# Substitutions in a minibinder against a DUF3237 family protein

The target is a DUF3237 family protein.

Target sequence: MKYPCLVPKQLCKADIHVCIEQEGLTEDGGPIPAFEADLKCNYQDTAKTVLTAEGKQVQLSGVAMMPGDICPELPVISGGTVTIFGVERTIYQGNKARNPDGTVNYTELRLI

Starting binder sequence: DDEEELEEIEEYFIEAVVEGDEDEFSKKSAYKIAKALAKKNGEDEVKEADIEYVRNAYRAISMMPSKEEKISMAKKFFKDQ

Here is the predicted structure of the unmutated complex.
């Protein structure tokens, strides 16, 4: 391996249920699931406040990191929910952290 | 000479991930580290992807559960380049 895994599996102790949604709505007006899985992650609580482009304050509740690309068929993580420690959180921002050669090193989900 | 510079940059990065105060490791700081790694590998050019790789490493390592794991991974990051 040319690049070390920055999120080693042995440090991923938290169970997380991930439901990534694609754009649009179902016939009943609900979200369209694009990817759903039970995974292990490295999770950290956070109390950081961020601003949206509109100036609205949003308080992040945590960050979850998982080794590799959890959803290779989805180029962008546009939204969805996770369940962790029995609590449902909204995905504020998903990020695929890439190596210099363009391959994905780890997946990061920032949660509210 | 060059070996001393790399050790200083490594210590800087280790200190940064252990402290973990920065949510987004600055591009200027990441460039400094990427330049040192490029020089170690005999390369003159630092690309944007190299800078982002360092920033991604900072975020992931600073989130590790213990100081010992952060230090170990930071050293591995520099060794495996």
């Amino acid at each position: 391996m040319k690049y070390p895994c920055l999120v080693p599996k042995q440090l991923c102790k938290a169970d997380i249920h991930v439901c990534i949604e694609q754009e649009g709505l179902t016939e009943d007006g609900g979200p369209i699931p694009a990817f759903e899985a039970d995974l292990k992650c490295n999770y950290q609580d956070t109390a950081k406040t961020v601003l949206t482009a509109e100036g609205k304050q949003v308080q992040l509740s945590g960050v979850a990191m998982m080794p590799g690309d959890i959803c290779p068929e989805l180029p962008v993580i546009s939204g969805g929910t996770v369940t962790i420690f029995g609590v449902e959180r909204t995905i504020y921002q998903g990020n695929k952290a890439r190596n210099p050669d363009g391959t994905v090193n780890y997946t990061e989900l920032r949660l509210i | 000479d060059d070996e001393e510079e790399l050790e200083e940059i490594e210590e800087y990065f280790i200190e940064a991930v252990v402290e973990g105060d920065e949510d987004e490791f600055s591009k200027k700081s990441a460039y400094k580290i990427a330049k040192a790694l490029a020089k170690k590998n005999g390369e003159d050019e630092v690309k944007e992807a190299d800078i982002e790789y360092v920033r991604n490493a900072y975020r992931a390592i600073s989130m590790m559960p213990s100081k010992e794991e952060k230090i170990s991974m930071a050293k591995k990051f520099f060794k495996d380049q």

All structures and binding outcomes below are computed predictions, not measurements.

1. The starting binder serves as the first template. L6F/E11Q/Y58H changes two of its residues in helix 1 and one in helix 3, none in steady contact with the target. The candidate ranks about the same, so the template stays. The new side chains also make no lasting contact, which probably explains the tolerance.

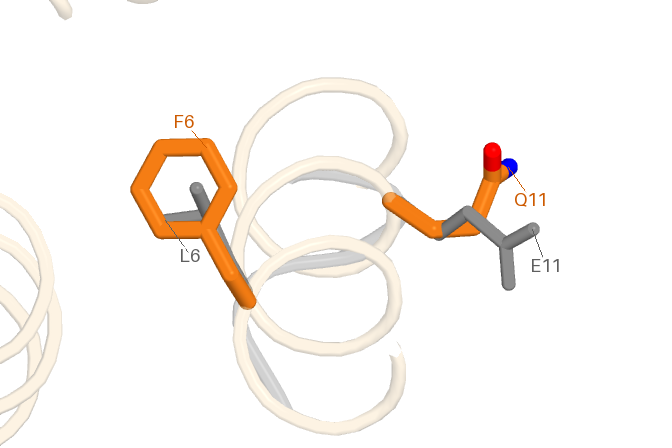
Binder substitutions L6F/E11Q, with old side chains gray and new ones orange; target residues, otherwise blue, are too distant to appear. Here and below, any dashes link polar atoms that lie close in one sampled model; the text counts only contacts that most of the models share.

2. In E24W/N56L/K76V, binder E24 starts out paired with target R110, and K76 grazes target P4. N56, in helix 3, rests on target A97 and Y106 and makes backbone-mediated hydrogen bonds with target R98 and Y106. The predicted effect is strongly negative. L56 meets target L6, N105 and Y106 without either hydrogen bond, while W24 and V76 hold no contact. The lost polar interactions are a likely cause, though no single substitution is isolated.

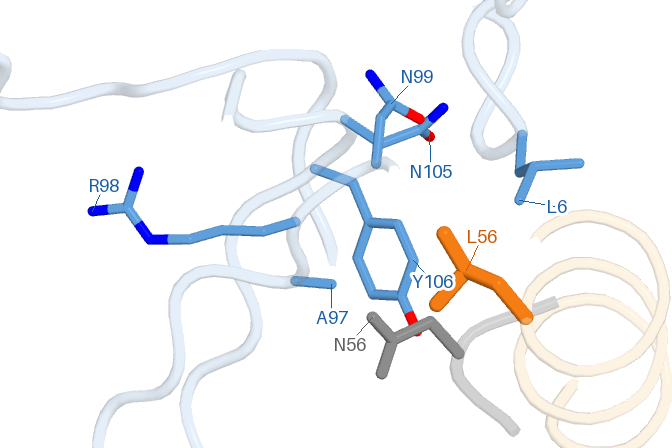
N56L among target L6, A97, R98, N105 and Y106.

3. R59K/M63I/M64A alters helix 3 and the following loop. Binder R59 forms a salt bridge with target E108, M63 lies across target N42, Y43, Q44, V63 and M65, and M64 covers target P8 and L11. The ranking is essentially unchanged. K59 keeps the bridge, I63 retains target N42, Q44 and M65, and binder P65 takes up target L11, perhaps offsetting the smaller A64.

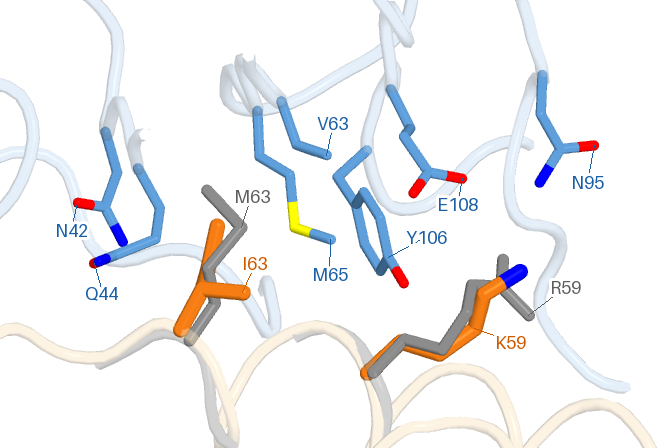
R59K/M63I beside target N42, Q44, M65 and E108.

4. Of the residues replaced in D1S/E69L/K75R, only E69 in helix 4 touches the target, at L11. The candidate comes out ahead in the prediction and becomes the template. L69 keeps that contact, binder E22 gains a salt bridge with target K48, and binder M64 loosens its hold. Leucine plausibly suits a nonpolar neighbor better than glutamate does, but the gain belongs to the three substitutions together.

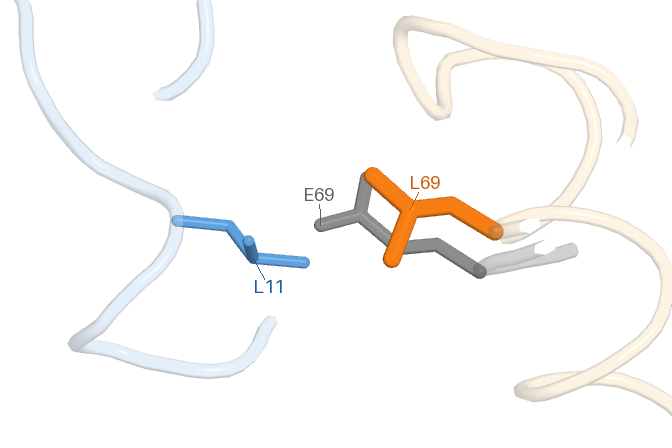
E69L next to target L11.

5. D23E/E43I/D50F replaces loop residue D23, which pairs with target R110, along with the noncontacting E43 and D50, which grazes target P100. The predicted effect is neutral. E23 loses the salt bridge, F50 settles on target P100, and helix 4 sheds several contacts, so gains and losses may cancel.

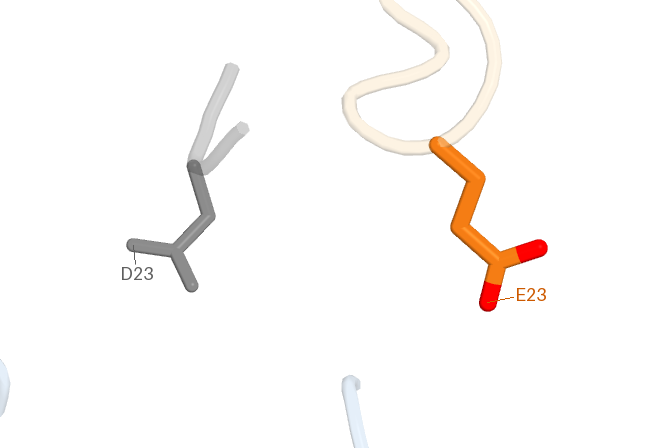
D23E, with the old binder laid onto the new pose and no target residue close enough to draw.

6. D21N/A60F/L69Y changes three contacting residues: D21 pairs with target K48, A60 in helix 3 sits against target L6 and Y106, and L69 touches target L11. This candidate ranks far lower. F60 reaches target L6, V7, P8, N42 and M65 but leaves Y106, and binder M63 loses target N42. The ring may be too large for the site, although N21 and Y69 also lose their contacts.

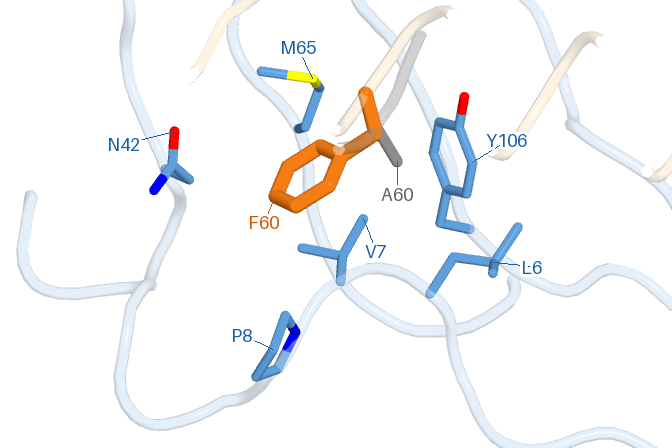
A60F among target L6, V7, P8, N42, M65 and Y106.

7. D21Y/A60I/D80I replaces the same D21 and A60, plus D80, which lies on target P4. The prediction puts it far behind the template. I80 keeps its contact and I60 adds target V7 and M65, but binder N56 loses both hydrogen bonds. Bulk at position 60 may disturb the seating of helix 3, though salt bridges to target K48 disappear as well.

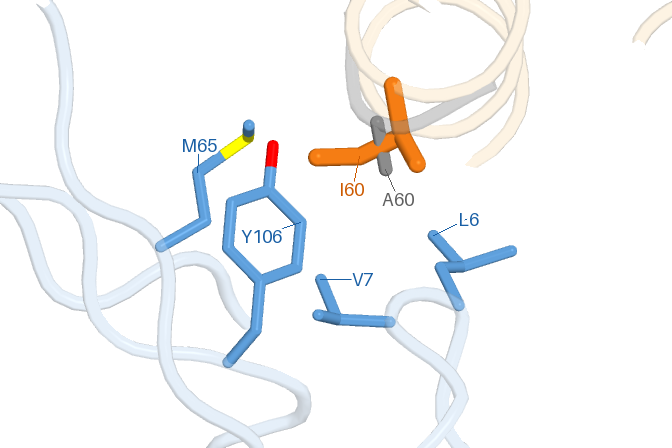
A60I against target L6, V7, M65 and Y106.

8. Y53F/M63L/L69M makes conservative changes where Y53 touches target Y3 and P100, M63 covers the patch around target Q44, and L69 meets target L11. The candidate ranks level with the template. F53 keeps both partners and adds target P4 and N99, while L63 and M69 stay at their sites. The tyrosine hydroxyl appears dispensable.

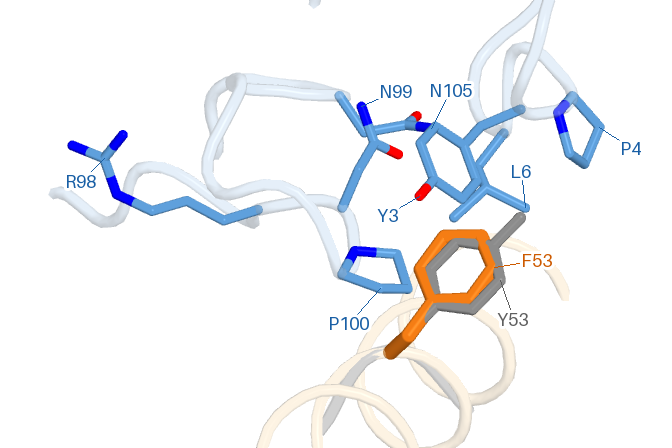
Y53F near target Y3, P4, N99 and P100.

9. D23E/A49S/M63L involves the salt bridge from D23 to target R110, the contact of A49 with target P100, and the M63 patch. No clear change is predicted. E23 only skims the target, S49 hydrogen bonds to the backbone of target P100, and L63 lies on target Q44, V63 and M65. Leucine seems an adequate nonpolar stand-in for methionine.

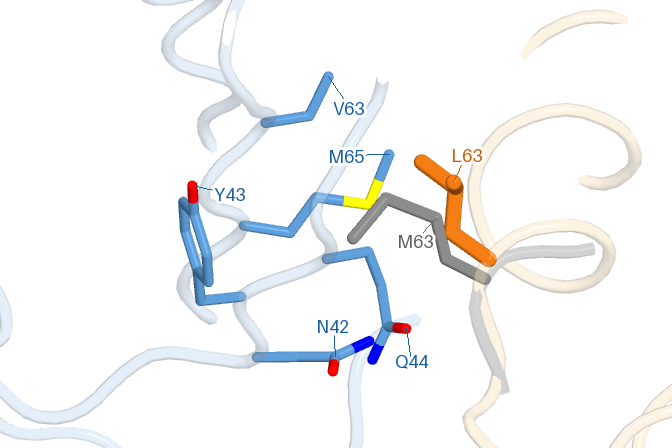
M63L with target N42, Y43, Q44, V63 and M65.

10. In D21Q/Y53I/L69R, the outgoing residues contact target K48, target Y3 and P100, and target L11, respectively. The set is predicted to destabilize the complex greatly. I53 keeps target P100 but loses Y3, Q21 forms no salt bridge, and R69 places a charge beside target L11. Loss of the aromatic ring's reach is a plausible cause, but either charge change could contribute.

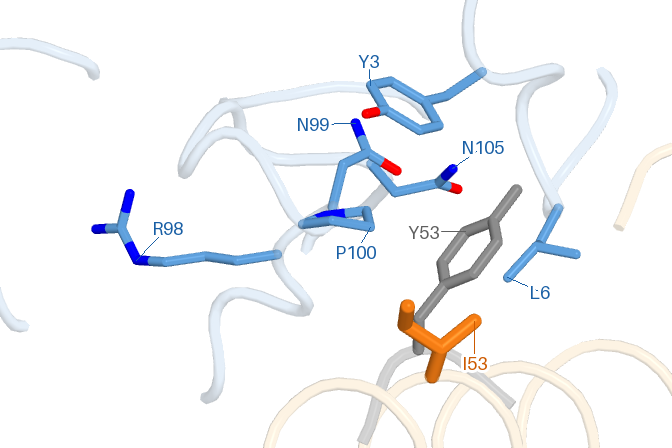
Y53I near target Y3, L6, N99 and P100.

11. K27R/R59K/L69E changes the noncontacting K27 in helix 2, R59 opposite target E108, and L69 on target L11. The ranking hardly moves. K59 now only brushes target M65, Y106 and E108, and E69 scarcely reaches target L11. This suggests that neither a firm salt bridge at 59 nor leucine at 69 is essential, and it cautions against crediting E69L alone in candidate 4.

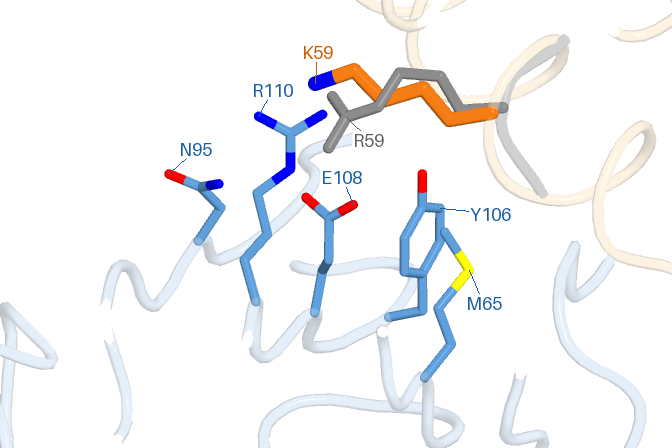
R59K beside target M65, Y106, E108 and R110.

12. K28R/A38L/M64S replaces two helix 2 residues without target contacts and loop residue M64, which lightly touches target P8, L11 and N42. The candidate ranks higher and is carried forward as the template. S64 just grazes target L11, which binder M73 now also contacts, while R28 and L38 stay off the target. A smaller loop residue may make room for helix 4, but these modest contact changes do not clearly explain the gain.

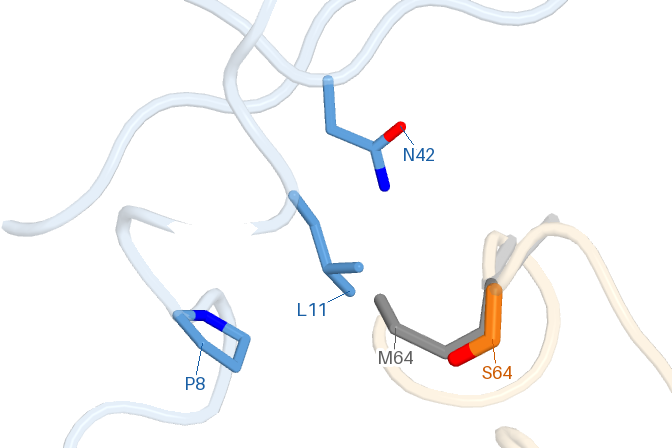
M64S near target P8, L11 and N42.

13. D23E/E43I/K79D affects one contacting residue, D23, which in this template lies against target K48 and forms a salt bridge with it. The prediction is about even. E23 still touches target K48 but pairs with target R110, and I43 and D79 make no contact. The loop seems able to use either basic partner.

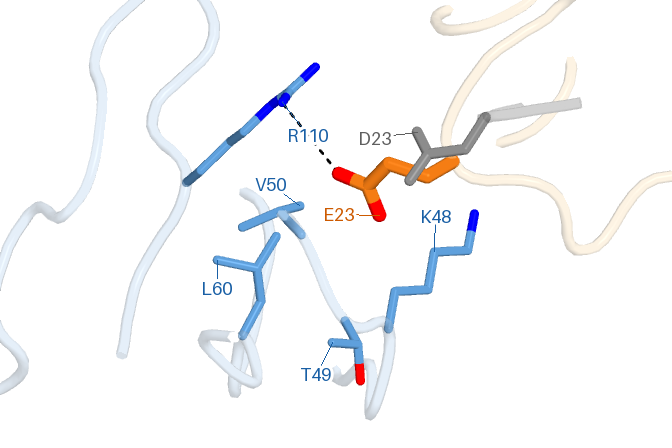
D23E with target K48, T49, V50 and R110.

14. D21F/Y53F/R59Q replaces D21, now without a steady contact, Y53 on target Y3 and P100, and R59, paired with target E108. The predicted effect is negative. F53 keeps its partners and F21 has none, while Q59 makes only glancing contacts. Because Y53F and R59K are tolerated in earlier candidates, loss of positive charge near target E108 is a reasonable suspect, though D21F cannot be excluded.

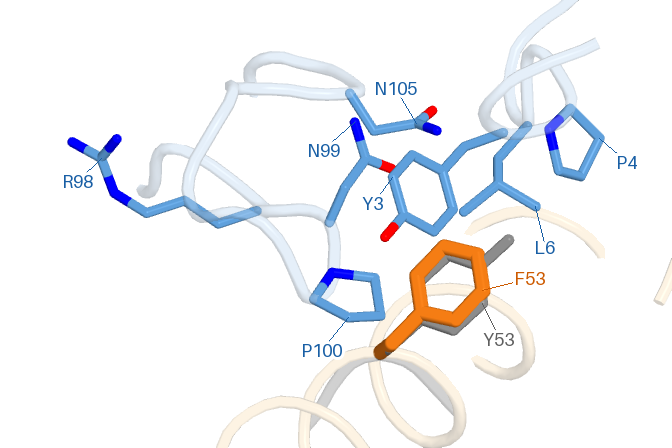
Y53F among target Y3, P4, R98, N99 and P100.

15. D23E/A49S/M63F alters the residues lying on target K48, target P100 and the patch around target Q44. It comes out neither ahead nor behind in the prediction. E23 loses the salt bridge, S49 again bonds to the backbone of target P100, and F63 covers target N42, Q44, V63 and M65. That patch apparently has room for a ring.

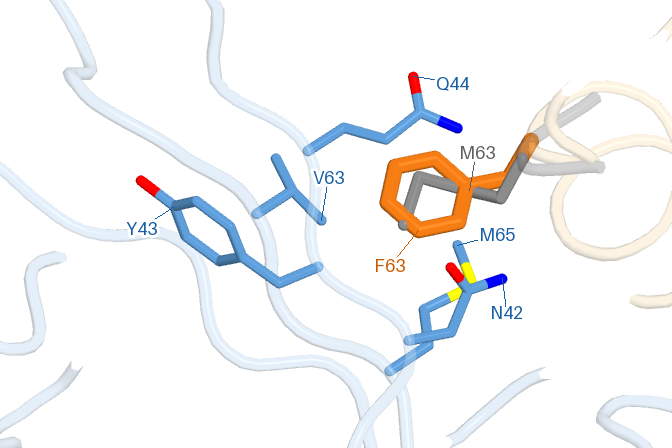
M63F against target N42, Y43, Q44, V63 and M65.

16. A49V/N56F/D80F enlarges A49 on target P100, D80 on target P4, and N56, which hydrogen bonds to target R98 and Y106. The candidate falls far behind in the prediction. V49 and F80 keep their partners, but F56 makes neither hydrogen bond. The binder shifts its pose, and R59 parts from target E108. As in candidate 2, a larger nonpolar residue at 56 probably removes a polar anchor.

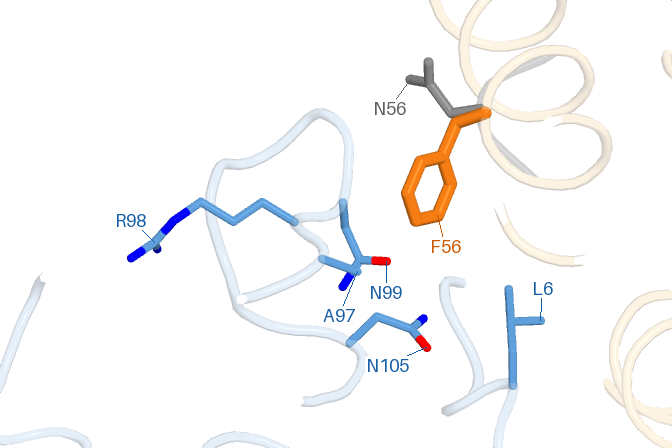
N56F near target L6, A97, R98 and N105, with the old binder laid onto the new pose.

17. E22Q/A49L/M63V changes E22, currently without a steady partner, A49 on target P100, and M63 on the patch around target Q44. Its rank is about that of the template, which is retained. Q22 grazes target K48, L49 stays on target P100, and the new valine touches only target Q44 and M65. Partial coverage of this patch appears sufficient.

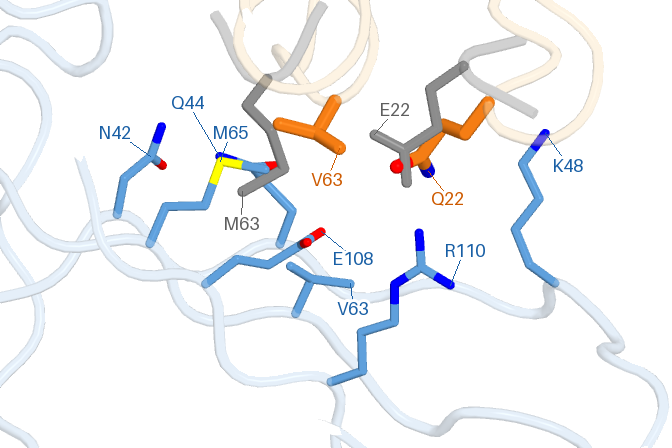
E22Q/M63V with target N42, Q44, K48, V63 and M65.

The best design overall is candidate 12, which carries D1S/K28R/A38L/M64S/E69L/K75R. It ranks higher than the starting binder, and its interface is predicted with confidence.

Final binder sequence: SDEEELEEIEEYFIEAVVEGDEDEFSKRSAYKIAKALLKKNGEDEVKEADIEYVRNAYRAISMSPSKELKISMARKFFKDQ

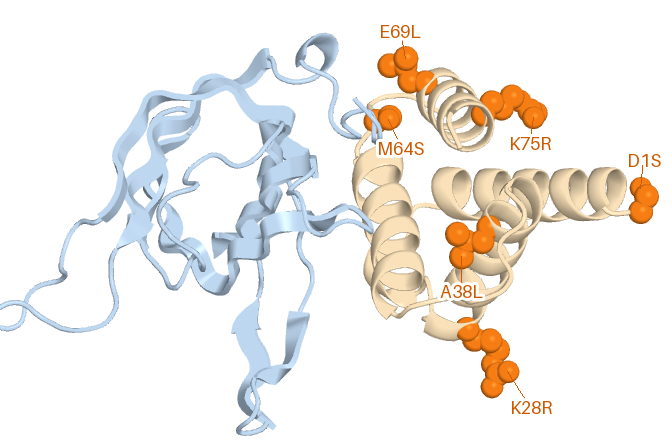
The final complex, with the target pale blue, the binder pale orange and side chains that differ from the start as orange spheres.

The predictions favor an interface carried by binder helix 3. They point to an aromatic ring at 53 against target Y3 and P100, asparagine at 56 for hydrogen bonding to the backbone of target R98, a positive charge at 59 near target E108, and a small alanine at 60 against target L6 and Y106. Binder position 63 accepts varied nonpolar side chains, and position 49 takes alanine, serine or leucine. Around this core, binder P65, M73 and F77 cover target L6, P8 and L11, while the acidic binder loop at 21 to 24 faces target K48 and R110.

The predictions disfavor large nonpolar residues at 56 or 60, isoleucine at 53 and glutamine at 59. Every candidate that replaces binder D21 also ranks lower, although each changes helix 3 too, so these preferences remain inferences from grouped substitutions. Both predicted gains leave helix 3 intact and combine changes away from the interface with one near target L11.